# A minibinder for a viral autophagy-related protein

The target is an autophagy-related protein from a viral metagenome, possibly a single domain of it.

Target sequence: MTDAAYKALDFFEHGKVYFTKKILFKDRHSFEKRSSEANKIMEKYSNRIPVICECIGEGLPKIDRNKYLAPSDLSMAQFLYVIRKRIKIKPEQSIYIFVGNSVVVAGCQTIGTVYEHHKDLDGFLYTYYSGENTFG

Starting binder: SNYELANMLILLEAILSLAEDEENFDKKVFKRLLKHAKEIPEAGKMLEDELEELEKAFKNKDFKEMERVLKQAIADVKLASRIIVYDEEDIN

Modelled complex:
Amino acid sequence: MTDAAYKALDFFEHGKVYFTKKILFKDRHSFEKRSSEANKIMEKYSNRIPVICECIGEGLPKIDRNKYLAPSDLSMAQFLYVIRKRIKIKPEQSIYIFVGNSVVVAGCQTIGTVYEHHKDLDGFLYTYYSGENTFG
Amino acid sequence: SNYELANMLILLEAILSLAEDEENFDKKVFKRLLKHAKEIPEAGKMLEDELEELEKAFKNKDFKEMERVLKQAIADVKLASRIIVYDEEDIN
Repeated sequence: MTDAAYKALDFFEHGKVYFTKKILFKDRHSFEKRSSEANKIMEKYSNRIPVICECIGEGLPKIDRNKYLAPSDLSMAQFLYVIRKRIKIKPEQSIYIFVGNSVVVAGCQTIGTVYEHHKDLDGFLYTYYSGENTFG
Repeated sequence: SNYELANMLILLEAILSLAEDEENFDKKVFKRLLKHAKEIPEAGKMLEDELEELEKAFKNKDFKEMERVLKQAIADVKLASRIIVYDEEDIN
């Protein structure tokens, strides 16, 4: 039984598409397309870090926009604060941010430093947020 | 987009200047500026809670609270404006 058949059955039986596994930006786009995009956007916007931000857990709202250009001296804490404003997370709700292959970084680290160490081969910095402090 | 945040900043700073001069505070100008701020599509939605708090402080004639909320909102807009949100349209 293929994943497509399972998804079709689930959709018809429940009237909504529920995935036990989230479809991420990397799943939706080929490496070549992602790499081309990162190169083009960095040529157009110098001194900006291309960041993908996606929801991976449950309990928090999904962000409506997932593509960002952040200055290299912006801290991870500042980036997260802006993400909270965009998805209207209540002040009391916990949010955890992960980069790359599920690495948690200190909020005082800059986007530039994090990019240097955790950027993807395609040229994007991938960040993920969750209401839980575990990744995957 | 970035134009929305720039316009919001102009509006919020104008409102702050009114609130800081309580003696000459013009309620009609305040209401018009606040209306414009609420009408900015994405930026207005982003600051919806702050604009509501501001209006509540205005109704209570609490100028100290108005200044506090405005300074917070201005700081939030300045921080958000450092990040560019883009689409594929922006690169073609």

All structures here are computed, and every statement about binding is a prediction from a modeled interface, not a measurement.

## The end of helix 4

The first variant is R82->D. Binder R82 packs against target P71 and forms a salt bridge with target D73. The swap is predicted to weaken binding, and the model finds no reliable placement for the binder. Aspartate probably fails by facing D73 with a like charge and a much shorter side chain.

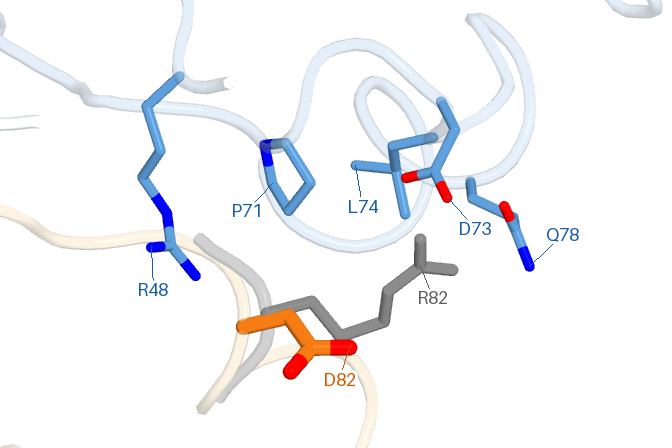
R82->D near target P71, D73 and L74, with the old side chain in gray, the new one in orange and target residues in blue. In every panel, a dashed line is a polar contact in that particular model; the description keeps to bonds found in a majority of the models.

A80->Q replaces a binder alanine that only grazes target V82. The predicted effect is neutral. Glutamine packs against V82 and binder I91 reaches target K40, but binder E42 loses its salt bridge to target R65. These changes may cancel, and the starting sequence remains the working design.

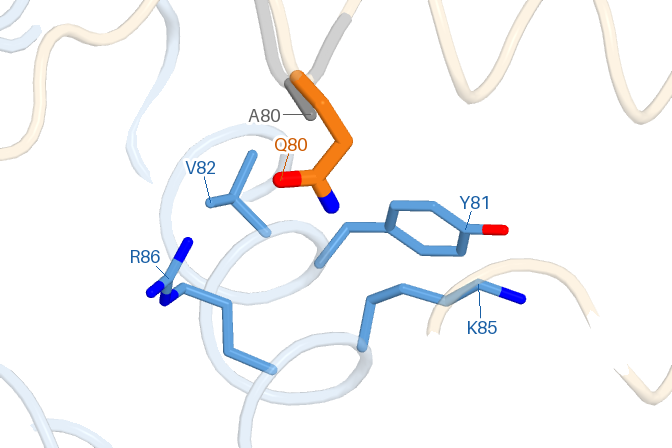
A80->Q beside target Y81, V82, K85 and R86.

The next variant pairs A80->W, beside target V82, with R82->K, at the contact with target P71 and D73. Together they are expected to hurt, and the binder's placement becomes uncertain. Tryptophan may be too bulky, or lysine may imitate arginine poorly despite its charge; the pair cannot tell us which.

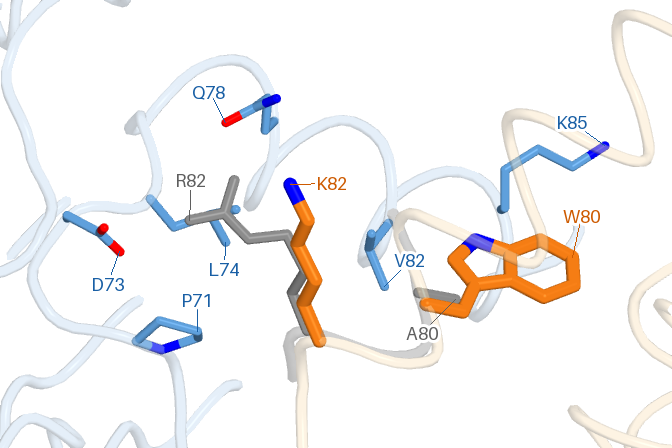
A80->W and R82->K with target P71, D73, V82 and K85.

## Helix 3 and the C-terminal loop

M46->I and E48->A alter a binder methionine that rests on target K85 and a glutamate that pairs with target K88. Predicted binding is about unchanged. I46 only brushes target K85 and R86, and A48 hardly reaches K88. Binder K45 loses a backbone hydrogen bond to target K88, while binder R82 gains one to target R48. Neither original side chain seems essential, and neither swap is kept.

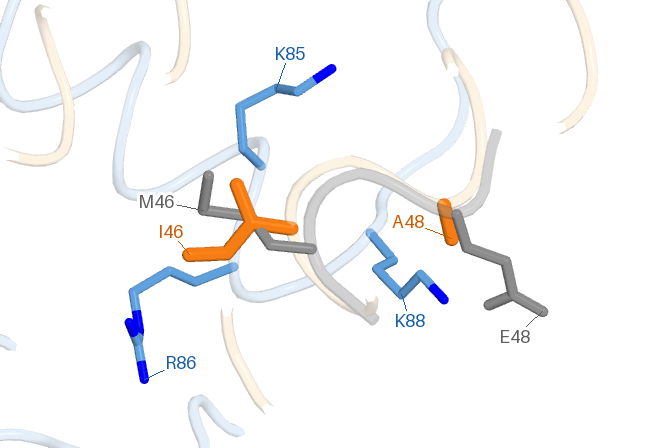
M46->I and E48->A opposite target K85, R86 and K88.

R82->G comes with Y86->I. Besides the arginine's contacts with target P71 and D73, this involves binder Y86, which hydrogen-bonds to target E37, packs on I41, K67, Y68 and L69, and pairs backbones with K67. By the model, this variant is far less likely to bind, and it has no dependable pose. Glycine removes the salt bridge, and isoleucine lacks tyrosine's ring and hydroxyl. Either loss could be responsible.

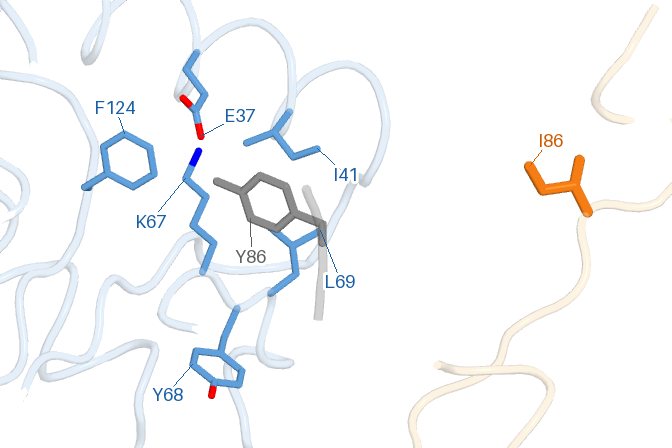
Y86->I, with the variant laid onto the earlier pose, among target E37, I41, K67, Y68 and L69.

In K45->L, the old binder residue meets target K88 through a backbone hydrogen bond. The swap is predicted to be neutral and is not kept. Leucine preserves the bond, which suggests that the lysine side chain contributes little at this stage.

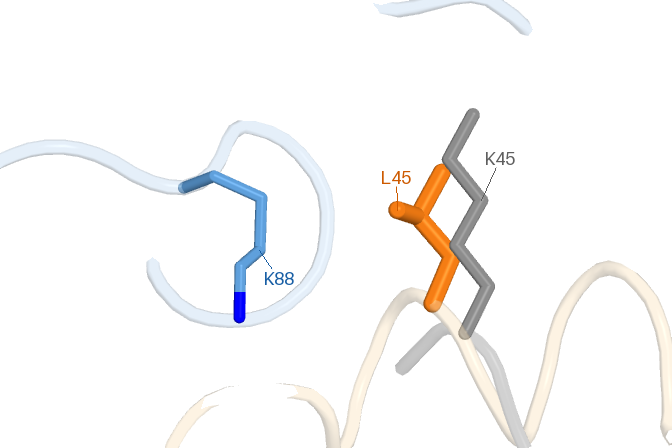
K45->L next to target K88.

M46->Y puts an aromatic ring where the binder's methionine lies against target K85. The change is predicted to strengthen binding and enters the working design. Y46 packs on target K85 and R86 and makes a backbone hydrogen bond to K85, while binder D76 also packs against K85. A broad ring plausibly suits the long aliphatic stems of these basic residues.

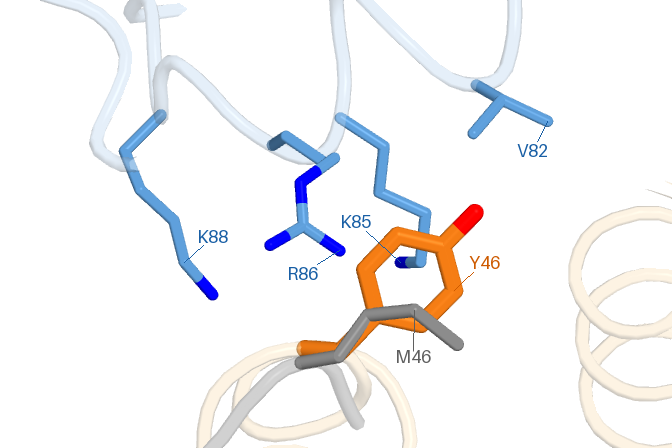
M46->Y among target V82, K85, R86 and K88.

E48->W exchanges the binder glutamate that forms a salt bridge with target K88. The predicted effect is strongly positive, and the swap is carried forward. W48 packs on target K88 and I89 and hydrogen-bonds to the backbone of K85. The indole offers both a nonpolar face and an NH donor, probably worth more than an exposed ion pair.

The binder's neighboring contacts also shift. K45 trades its backbone bond to target K88 for a salt bridge with D64, though it now approaches the like-charged R86. Y46 gives up packing on target K85 and hydrogen-bonds to R86, and E42 releases target R65.

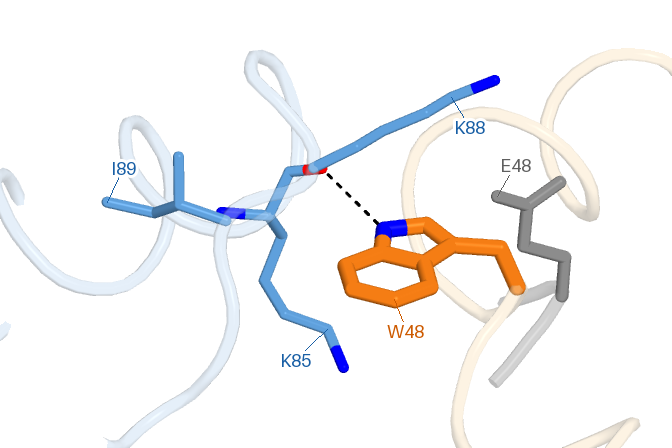
E48->W with target K85, K88 and I89.

A43->G removes the methyl group from a binder residue with no steady target contact. It is expected to hurt greatly. G43 makes no steady contact either, yet Y46 loses its hydrogen bond to target R86 and returns to packing on K85, and W48 loses its bond to the K85 backbone. Glycine probably loosens helix 3, which positions both rings.

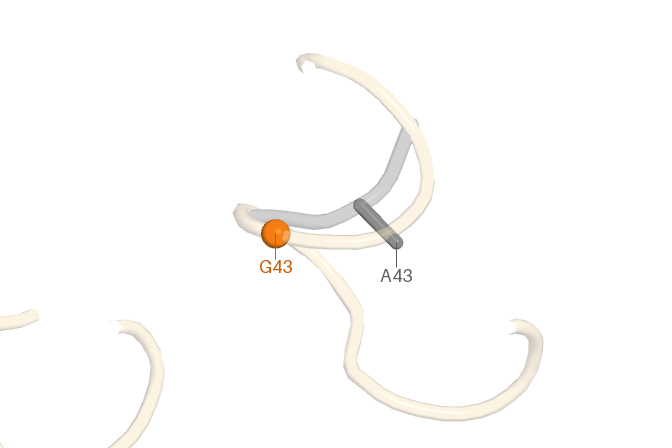
A43->G, with no target residue close enough to be drawn.

## The rim and its surroundings

K61->N lies in a binder loop that makes no lasting contact at this position. The predicted effect is negligible. Asparagine also stays clear of the target, which likely explains the tolerance, and the working design keeps K61.

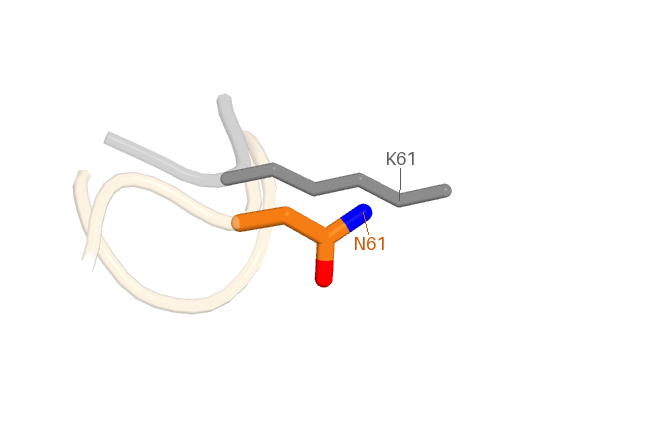
K61->N, with no target residue nearby to show.

Q72->E adds a charge to helix 4, where the binder's glutamine lightly touches target Y81. The swap is predicted to be deleterious. Glutamate touches Y81 just as lightly, so the contacts do not explain the result.

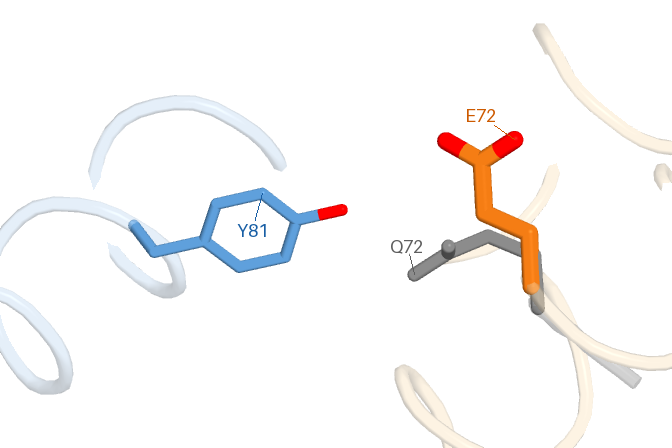
Q72->E beside target Y81.

The following variant combines Q72->E, again beside target Y81, with W48->D, replacing the ring that lies on target K88 and I89 and bonds to the K85 backbone. It is predicted to weaken binding. D48 forms a salt bridge with K88 but loses the ring's contacts, E72 has no steady partner, and binder D49 loses its salt bridge to K85. Lost packing is a plausible cause, but Q72->E is unfavorable alone, so the aspartate's share is unclear.

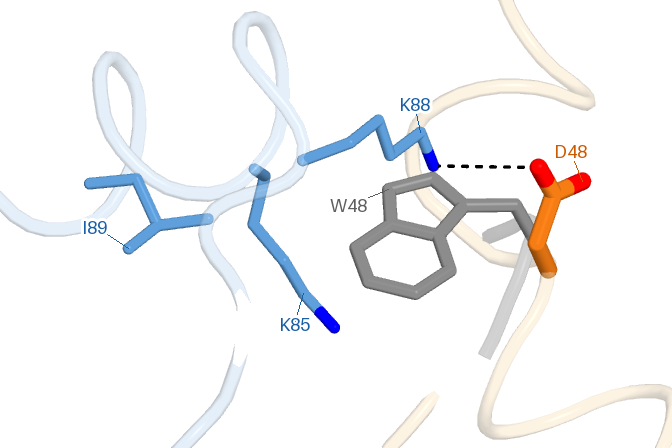
W48->D facing target K85, K88 and I89.

## Contacts on either side of helix 4

H36->K changes a helix 2 residue with no steady target contact, and E88->S changes a binder loop residue that now only skims target K67. The pair is predicted to be beneficial, and both swaps join the working design. K36 remains off the interface, while S88 hydrogen-bonds to target E37 and K67. A neutral hydroxyl can serve both an acid and a base, making serine the likelier contributor, though neither swap is tested alone.

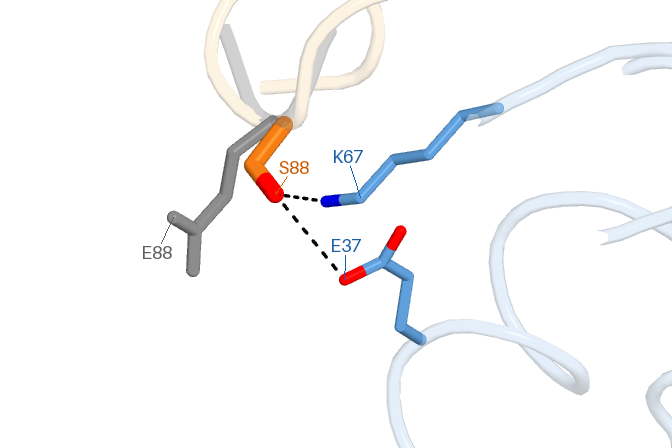
E88->S with target E37 and K67.

A43->G returns alongside G44->L. Binder A43 has no steady partner, whereas G44 makes a backbone hydrogen bond to target K88. The predicted effect is strongly negative. G43 just brushes target R86, and L44 loses contact with the target. Binder K45 loses target D64 and Y46 leaves target V82 for K85; new packing by binder I83 on target F79 and I91 on F25 apparently does not compensate. Since A43->G alone is predicted to be very harmful, leucine's own effect is unresolved.

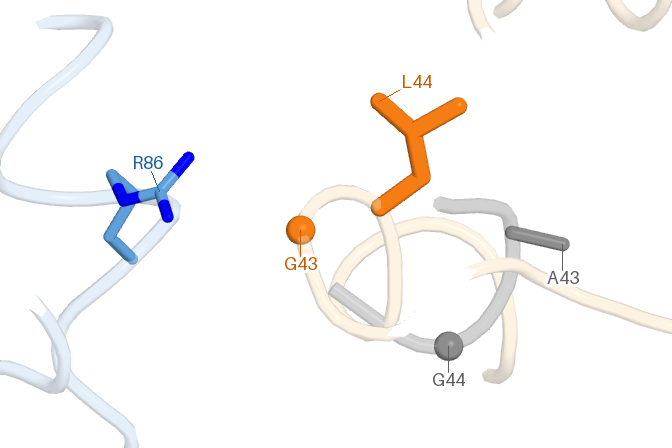
A43->G and G44->L near target R86, with the old binder laid onto the new pose.

W48->E and S88->E restore two starting residues, replacing the ring on target K88 and I89 and the hydroxyl bonded to target E37 and K67. This variant is less likely to bind, by the model. E48 regains its salt bridge to K88, but E88 sits near the like-charged E37, and helix 3 slips back toward its earlier contacts. Lost packing and charge repulsion may both contribute.

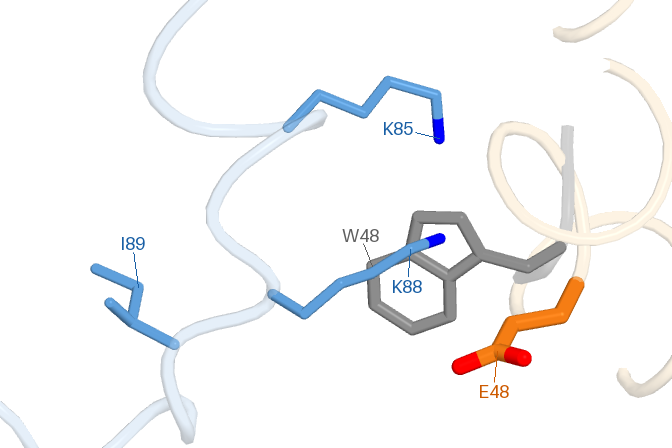
W48->E against target K85, K88 and I89.

Y46->M replaces the binder tyrosine that packs on target V82 and R86, hydrogen-bonds to R86 and makes a backbone bond with K85. The swap is predicted to weaken binding greatly. Methionine packs only on K85. Although binder E42 regains target R65, K45 loses target D64 and W48 loses its bond to the K85 backbone. Tyrosine therefore seems to help seat its neighbors as well.

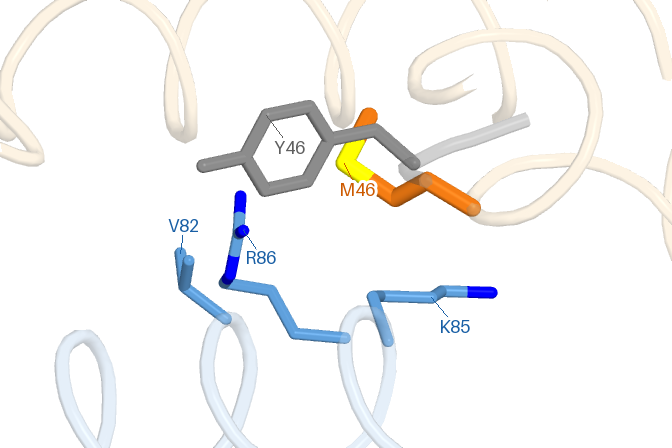
Y46->M with target V82, K85 and R86.

## What the target wants

The best design carries H36->K, M46->Y, E48->W and E88->S. It has a confidently modeled interface and is predicted to bind far more strongly than the starting binder.

Final binder: SNYELANMLILLEAILSLAEDEENFDKKVFKRLLKKAKEIPEAGKYLWDELEELEKAFKNKDFKEMERVLKQAIADVKLASRIIVYDSEDIN

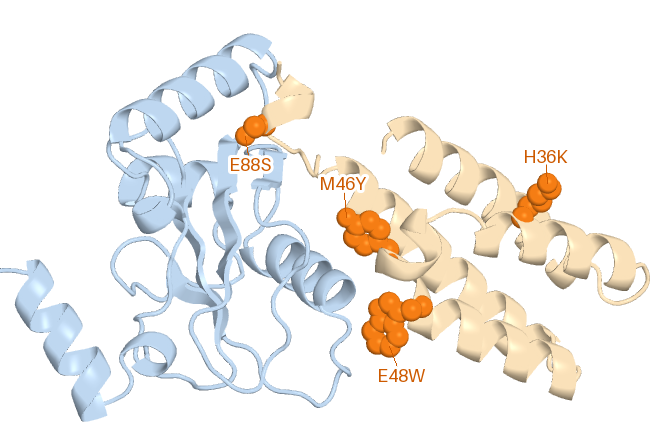
The final complex, with the target in pale blue, the binder in pale orange and side chains that differ from the start as orange spheres.

The predictions favor aromatic side chains with hydrogen-bond donors on helix 3: tyrosine at binder position 46 against target V82 and R86, and tryptophan at 48 against target K85, K88 and I89. They favor keeping binder R82 opposite target D73 and, more tentatively, a small neutral hydroxyl at 88 between target E37 and K67.

Binder L79 and I83 provide hydrophobic packing around target V82, while I84, V85 and Y86 lie along the target strand from K67 to L69. Binder D49, E50 and D76 pair with target K85. These roles rest on modeled contacts, since none of these positions is changed alone.

In the binder, the predictions argue against glycine at 43, methionine in place of Y46, and acids at 72 or 82. At 48, they prefer a ring that covers target K88 to an acid that merely matches its charge.